# Changing a nanobody against a histidine phosphatase family protein

The target was a histidine phosphatase family protein from Rhodobacterales.

Target sequence: MPQITLIRHGQANSSATDEGGYDKLSDLGRQQIRWLGAHMRANSEEFARVYAGSLTRHQQSAQEWGAQEIVTDPRLNEVRYFELSALMHEQYGIPIPRGHEAFIDHLPLTFSAWQEGKIEGAPESFHDFQSRVSDVLDDIAATGEAAIVFTSGGFIGMATRVAMGLEMGPFTRAILPILNASVHKFASHPAGLALTQFNAVPHLEHPERMHAQTNF

Starting nanobody, numbered sequentially along its chain: QVQLQESGGGLVQAGGSLRLSCTTSGFTSSLKLVSWFRQAPGEEREFVGAIIIPIDLTDYADSVKGRFTISRDNAKNTFYLQMNSLKTEDTAVYYCAASQEPTSRLNKEEIYDYWGQGTQVTVSS

Predicted structure:
Amino acid sequence: MPQITLIRHGQANSSATDEGGYDKLSDLGRQQIRWLGAHMRANSEEFARVYAGSLTRHQQSAQEWGAQEIVTDPRLNEVRYFELSALMHEQYGIPIPRGHEAFIDHLPLTFSAWQEGKIEGAPESFHDFQSRVSDVLDDIAATGEAAIVFTSGGFIGMATRVAMGLEMGPFTRAILPILNASVHKFASHPAGLALTQFNAVPHLEHPERMHAQTNF
Amino acid sequence: QVQLQESGGGLVQAGGSLRLSCTTSGFTSSLKLVSWFRQAPGEEREFVGAIIIPIDLTDYADSVKGRFTISRDNAKNTFYLQMNSLKTEDTAVYYCAASQEPTSRLNKEEIYDYWGQGTQVTVSS
Repeated sequence: MPQITLIRHGQANSSATDEGGYDKLSDLGRQQIRWLGAHMRANSEEFARVYAGSLTRHQQSAQEWGAQEIVTDPRLNEVRYFELSALMHEQYGIPIPRGHEAFIDHLPLTFSAWQEGKIEGAPESFHDFQSRVSDVLDDIAATGEAAIVFTSGGFIGMATRVAMGLEMGPFTRAILPILNASVHKFASHPAGLALTQFNAVPHLEHPERMHAQTNF
Repeated sequence: QVQLQESGGGLVQAGGSLRLSCTTSGFTSSLKLVSWFRQAPGEEREFVGAIIIPIDLTDYADSVKGRFTISRDNAKNTFYLQMNSLKTEDTAVYYCAASQEPTSRLNKEEIYDYWGQGTQVTVSS
């Protein structure tokens, strides 16, 4: 059974106010991924293929991990949450979230409105987001090869929702704690993908690295 | 001038149903958020659920999700809390609350400027 390993990108530019400014790794983000690569090499973890989304932070994460060749697939990209947030504000006056605490309430509200088709002009539908996550994971699983995939928290949360049949509440609660450079493993079974590891940061559990356990 | 009035409380056996109403009056601009809170004797007041207007998106506390439903009737200026599969721990005074300011912080008491006086719900075993 092939295993698919999903990695949330390293810490990005968390002070940015739009997607373009956010989409690059911070110095800490690069270090988090270098530590991950070293950890995996030390444990003889091997992958036949390296996949990454087309976003800068995905490509940079795969590079800092030590990828020799990257298969780029834009279906691995994050939800365009800045755009969804802007539309929620324009259409319903919902404040754009600032910081993690505001995001806790904003995420389930926004995703529920999105799922119900209540965000006009969304860059993709909720159904299309779920479909592209399912489709790209099915394509990777169909290769029959062990894969490592550099992506984002929203993608990983949707992968988990698809694998486990999560409702909106548990789905959004699964996204919230996902750490930068965290490891998530799925096994391909005839019945579908099975989650075997979630939100693991063994490369950051060293006492001198606890400061690097970030999720924004 | 501005009023929220709850009604529909009463005594019901466990497993039963009740529908609470919150009738609104005296508002000069549209409400953006209506919620239900409840307070059991000796407890802190807790969030039950909310509806965001005009989107009609609802959210519920985990303890009532799947059992309680919020809806509205604009012609009657009334919001409803349909409570099904009632449990003895649902016994409380139920309050409706409203805000004219949109927010994602639905479960925070401080965002609601207007409160009803409450209606008692008692669930017997």

Every structure and effect described here came from a computer prediction rather than a measurement.

## Step 1: Ile52 to Tyr and Leu57 to Trp

Two aliphatic residues in the binder's CDR2 loop became aromatic. Ile52 had rested on target Leu109, and Leu57 on target Leu109, Ser112 and Ala113. The variant came out behind the starting design in the prediction, so the start remained the reference. No reliable binding arrangement emerged, perhaps because the rings were too bulky for this helical surface.

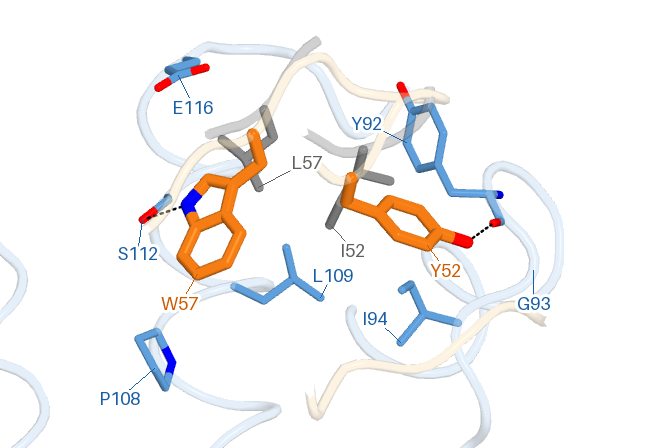
Leu57 to Trp and Ile52 to Tyr, with old side chains gray, new ones orange, and target residues, including Leu109 and Ser112, blue. Each close-up shows one of several predicted models, with close polar atoms joined by dashes; the discussion ignores those that don't recur across predictions.

## Step 2: Lys32 to Arg, Pro54 to Lys and Arg105 to Ala

Of the binder residues replaced, Lys32 and Pro54 had no consistent target contact, while Arg105 grazed target Asp105. The calculation favored the variant, which became the reference. Lys54 now brushed target Tyr92, Ala105 still grazed the aspartate, and Arg32 found no steady partner. Such faint contacts did not explain the gain.

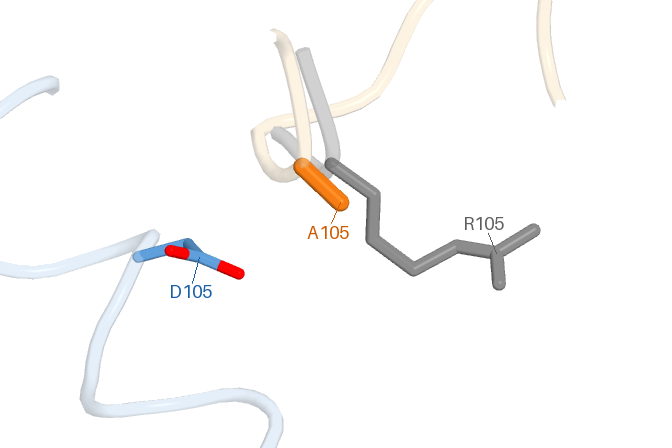
Arg105 to Ala beside target Asp105.

## Step 3: Ile55 to Met and Pro102 to Leu

Binder Ile55 had lain against target Met88, Tyr92 and Lys118, with a backbone hydrogen bond to that lysine. Pro102, in CDR3, had covered target Gly93. Their replacement was disfavored by the calculation.

Met55 kept the hydrogen bond but lost its packing against the lysine, and Leu102 shifted to target Ile94. Binder Lys54 gained a hydrogen bond to the backbone of target Gln91, while Leu57 left target Leu109. The larger residue at 102 may have unsettled the fit.

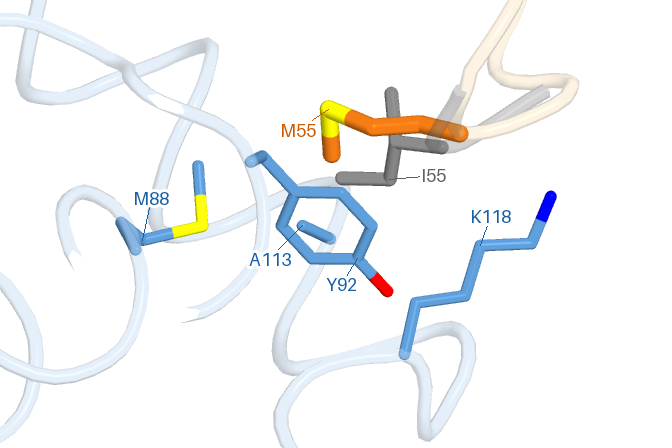
Ile55 to Met among target Met88, Tyr92, Ala113 and Lys118.

## Step 4: Ile55 to Leu and Ala105 to His

Leucine replaced the isoleucine beside target Met88, Tyr92 and Lys118, and histidine replaced the alanine grazing target Asp105. The prediction came out about level, and the reference stayed.

Leu55 exchanged target Met88 for Ala113, and binder Leu57 exchanged target Leu109 for Glu116. His105 met target Ala102 and hydrogen-bonded to Asp105. That bond may have only repaid the cost of displacing water.

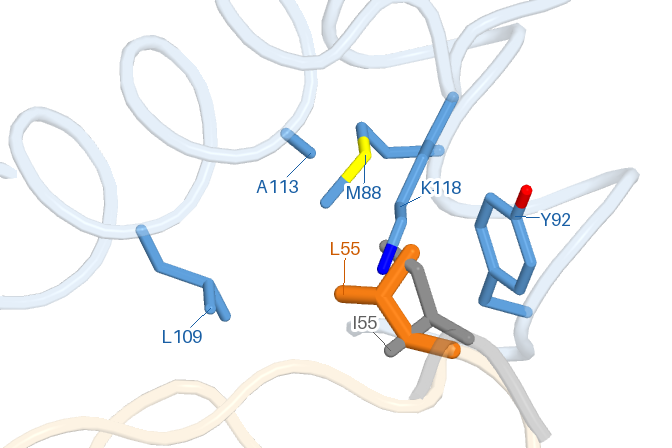
Ile55 to Leu with target Met88, Tyr92, Ala113 and Lys118.

## Step 5: Leu57 to Trp, Pro102 to Leu and Ser104 to Asn

Three binder side chains grew. Leu57 had touched target Leu109, Ser112 and Ala113, Pro102 target Gly93, and Ser104 target Asp105 and His106. This variant fell far behind in the prediction and could not be placed reliably on the target. Crowding was a plausible cause, though no single change could be blamed.

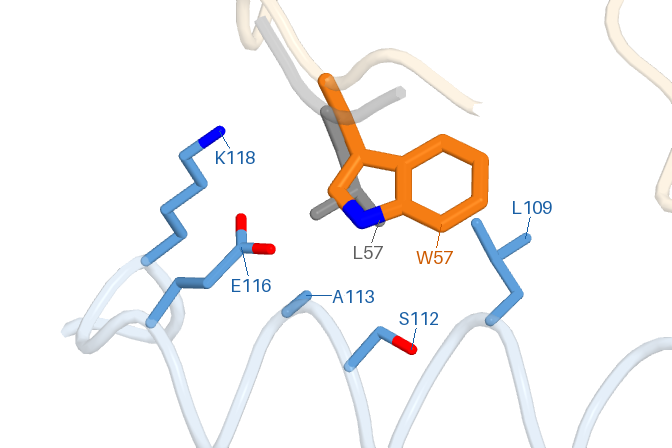
Leu57 to Trp near target Leu109, Ser112 and Ala113.

## Step 6: Asp56 to Lys and Ser104 to Val

The charge was reversed at binder Asp56, which had a backbone hydrogen bond with target Lys118, and valine replaced the serine against target Asp105 and His106. The calculation disfavored the pair.

The backbone bond survived, Val104 also reached target Leu109, and binder Lys54 engaged target Gln91 and Tyr92. The added contacts did not account for the loss. Repulsion between Lys56 and the target lysine, or an awkward fit of the branched valine, might have contributed.

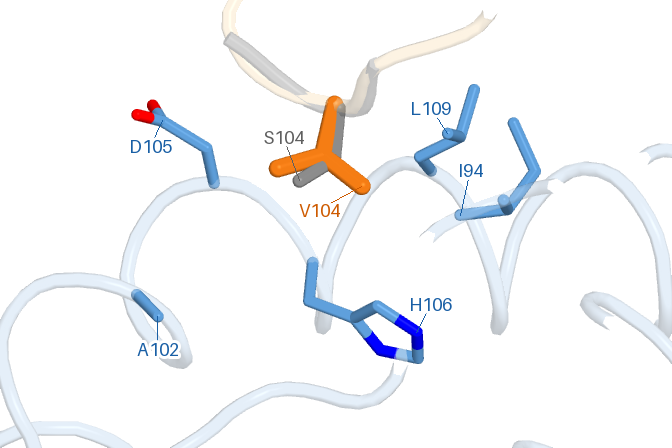
Ser104 to Val beside target Asp105, His106 and Leu109.

## Step 7: Lys54 to Leu, Ile55 to Val and Leu57 to Ser

All three changes lay in CDR2. Lys54 had brushed target Tyr92, Ile55 had met target Met88, Tyr92 and Lys118, and Leu57 had covered target Leu109, Ser112 and Ala113. The result was strongly disfavored by the calculation, with no dependable complex. Shortening two hydrophobic side chains together probably removed too much buried surface.

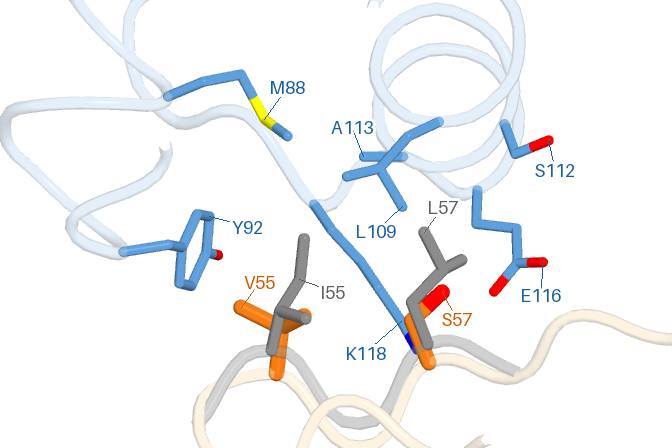
Ile55 to Val and Leu57 to Ser, with the variant laid onto the earlier design's pose, near target Met88, Tyr92, Leu109 and Ala113.

## Step 8: Ser104 to Asn and Ala105 to Asn

Asparagine replaced two CDR3 residues, Ser104 against target Asp105 and His106, and Ala105 at the edge of that aspartate. The prediction put the variant far behind, and its position on the target was uncertain. Asn104 had also appeared in step 5, suggesting that a larger polar group fitted poorly there, although it was not tested alone.

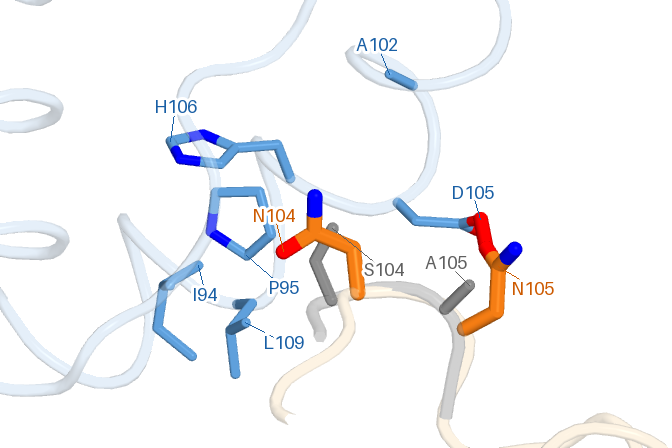
Ser104 to Asn and Ala105 to Asn with target Asp105, His106 and Leu109.

## Step 9: Ile55 to Val and Ala105 to Arg

Binder Ile55, against target Met88, Tyr92 and Lys118, lost one carbon, and Ala105, near target Asp105, returned to arginine. The calculation strongly disfavored this combination and gave no trustworthy arrangement. The starting design had docked with Arg105, so suspicion fell partly on valine, which may have been too short here and in step 7.

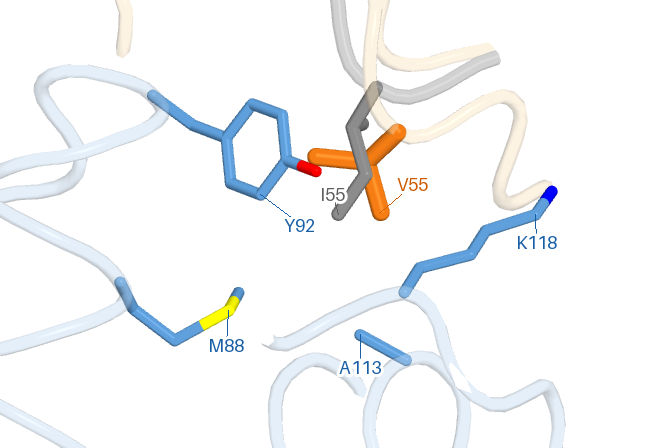
Ile55 to Val among target Met88, Tyr92 and Lys118.

## Step 10: Pro102 to Ala and Ala105 to Ser

Small residues replaced binder Pro102, on target Gly93, and Ala105, just touching target Asp105. The variant roughly tied with the reference in the prediction and was not kept. The new alanine preserved the glycine contact, and Ser105 hydrogen-bonded to the aspartate. The proline ring appeared dispensable, and a bond from position 105 again brought no evident benefit.

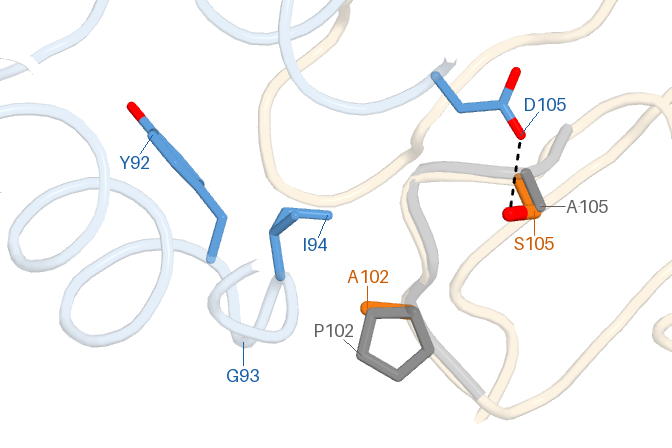
Pro102 to Ala and Ala105 to Ser near target Gly93 and Asp105.

## Step 11: Ile55 to Met and Ser104 to Ala

Methionine replaced the isoleucine at target Met88, Tyr92 and Lys118, while binder Ser104, on target Asp105 and His106, lost its hydroxyl. This pair came out ahead in the prediction and became the reference.

Met55 lay against target Met88, Tyr92 and Ile94 and kept its backbone bond. Ala104 added target Leu109. Binder Lys54 settled on target Tyr92, and binder Lys108 formed a salt bridge with target Asp105. Binder Asp56 lost its bond to target Lys118, and Leu57 its contact with target Leu109.

Because Met55 had also appeared in step 3, the accompanying change evidently mattered. Alanine may have let CDR3 sit closer to the helix without burying a hydroxyl.

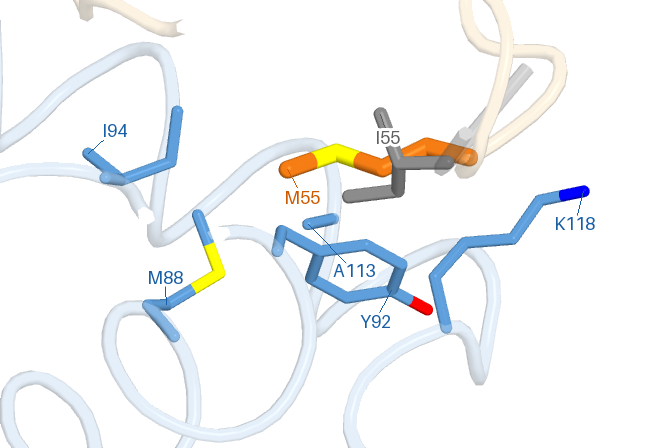
Ile55 to Met with target Met88, Tyr92, Ile94 and Lys118.

## Step 12: Pro102 to Gln and Thr103 to Ser

In CDR3, Pro102 had rested on target Gly93, and Thr103 had skimmed target Ile94, Pro95 and Leu109. Replacing both made little difference to the calculation, so the reference stood.

Gln102 hydrogen-bonded to the backbone of target Tyr92 and touched Gly93 and Ile94. Binder Asp56 regained its bond to target Lys118, while Ser103 and Ala104 lost touch with target Leu109. Gains and losses may have cancelled.

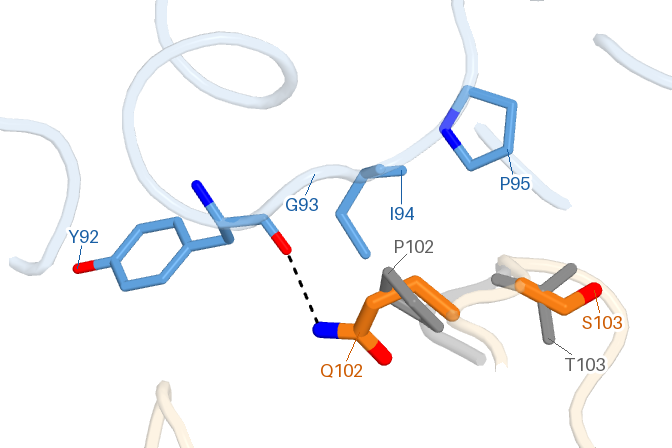
Pro102 to Gln and Thr103 to Ser beside target Tyr92, Gly93, Ile94 and Pro95.

## Step 13: Leu33 to Ile and Thr103 to Ser

Leu33, in CDR1, had no lasting target contact, and Thr103 had only skimmed target Ile94, Pro95 and Leu109. The two conservative changes were favored by the calculation and entered the reference.

Ile33 likewise lacked a steady partner, Ser103 kept the same light contacts, and binder Ala104 lost target Leu109. The contacts left the gain unexplained, though an effect on loop shape was possible.

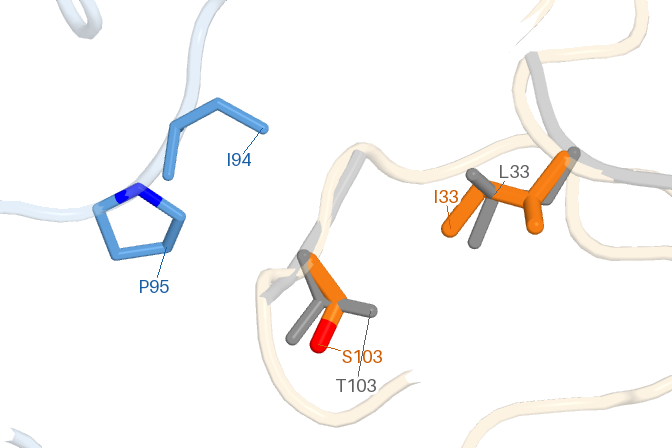
Thr103 to Ser and Leu33 to Ile, shown with target Ile94 and Pro95.

## Step 14: Lys54 to Glu and Pro102 to Ser

Binder Lys54 had leaned on target Tyr92 and hydrogen-bonded to the backbone of target Gln91, while Pro102 sat on target Gly93. The variant came out about even in the prediction, leaving the reference unchanged.

Glu54 kept the tyrosine contact but lost the bond. Ser102 bonded to the backbone of target Tyr92 and touched Gly93 and Ile94. Either the charge at 54 mattered little, or the serine compensated.

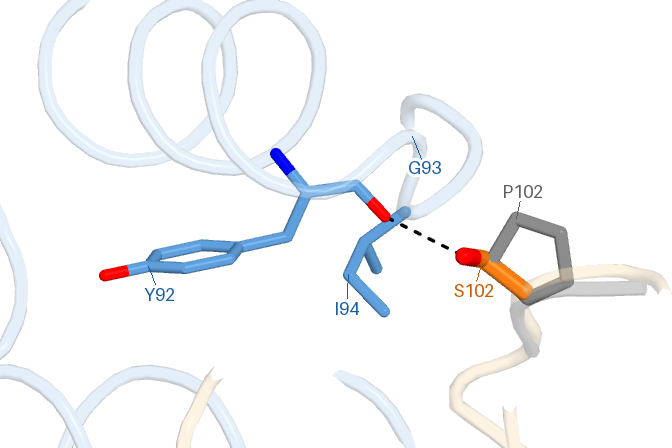
Pro102 to Ser near target Tyr92, Gly93 and Ile94.

## Step 15: Arg32 to Met and Ala104 to Val

Methionine replaced binder Arg32, which had grazed target Tyr92, and valine replaced the alanine on target Asp105 and His106. The prediction placed this variant behind the reference.

Val104 added target Leu109, but the salt bridge from binder Lys108 to target Asp105 disappeared. As in step 6, valine made more contact in a less favored design, suggesting that its branch crowded the helix.

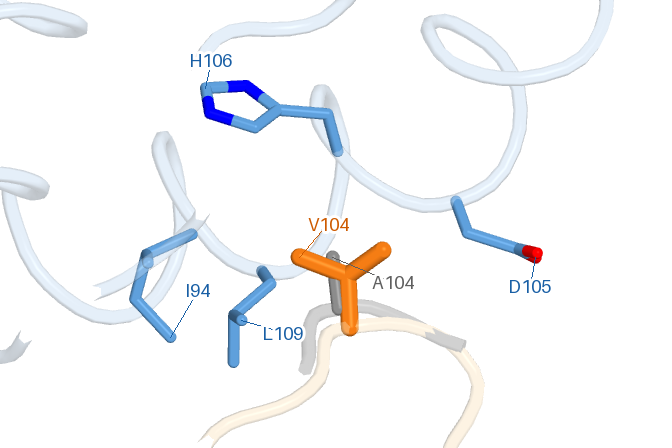
Ala104 to Val against target Asp105, His106 and Leu109.

## Step 16: Leu57 to Phe, Pro102 to Thr and Ser103 to Thr

Before these changes, binder Leu57 had covered target Ser112 and Ala113, Pro102 had met target Gly93, and Ser103 had skimmed target Ile94, Pro95 and Leu109. The variant came out far behind in the prediction and was dropped.

The nanobody docked differently, with Phe57 on target Tyr92 and Ile94, Thr102 on target Asp105 and Leu109, and Thr103 hydrogen-bonded to target Ser112. Like tryptophan, phenylalanine may have been too large for the leucine's site.

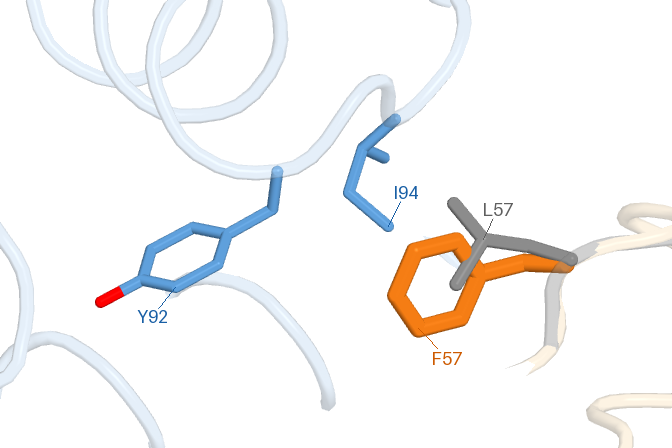
Leu57 to Phe near target Tyr92 and Ile94, with the old binder laid onto the new pose.

## The best design and what the target wanted

The best design was that of step 13, far ahead of the start in the prediction and with a confidently modelled interface. It carried Lys32 to Arg, Leu33 to Ile, Pro54 to Lys, Ile55 to Met, Thr103 to Ser, Ser104 to Ala and Arg105 to Ala.

Final sequence: QVQLQESGGGLVQAGGSLRLSCTTSGFTSSLRIVSWFRQAPGEEREFVGAIIIKMDLTDYADSVKGRFTISRDNAKNTFYLQMNSLKTEDTAVYYCAASQEPSAALNKEEIYDYWGQGTQVTVSS

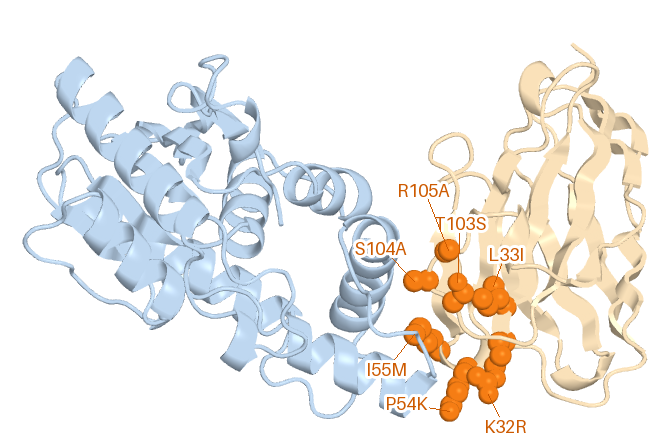
The whole final complex, with the target pale blue, the binder pale orange, and side chains that differ from the start as orange spheres.

Since changes always came in groups, preferences at single positions remained inferences. In CDR2, the predictions favored nonaromatic hydrophobic side chains: Ile52 on target Leu109, Leu57 on target Ser112 and Ala113, and a residue longer than valine at 55. Methionine there spanned target Met88, Tyr92 and Ile94, with a backbone bond to Lys118.

In CDR3, they favored a small residue at 104, preferably alanine, against target Asp105 and His106. Salt bridges from binder Lys108 to target Asp105 and from framework Asp62 to target Arg173 completed the interface. Binder position 54 tolerated lysine or glutamate, 102 proline, alanine, serine or glutamine, and 105 alanine, serine or histidine.

The predictions disfavored designs with an aromatic residue or serine at binder position 57, valine at 55, leucine at 102, or valine or asparagine at 104. Overall, they appeared to reward side chains of fitting size more than extra hydrogen bonds.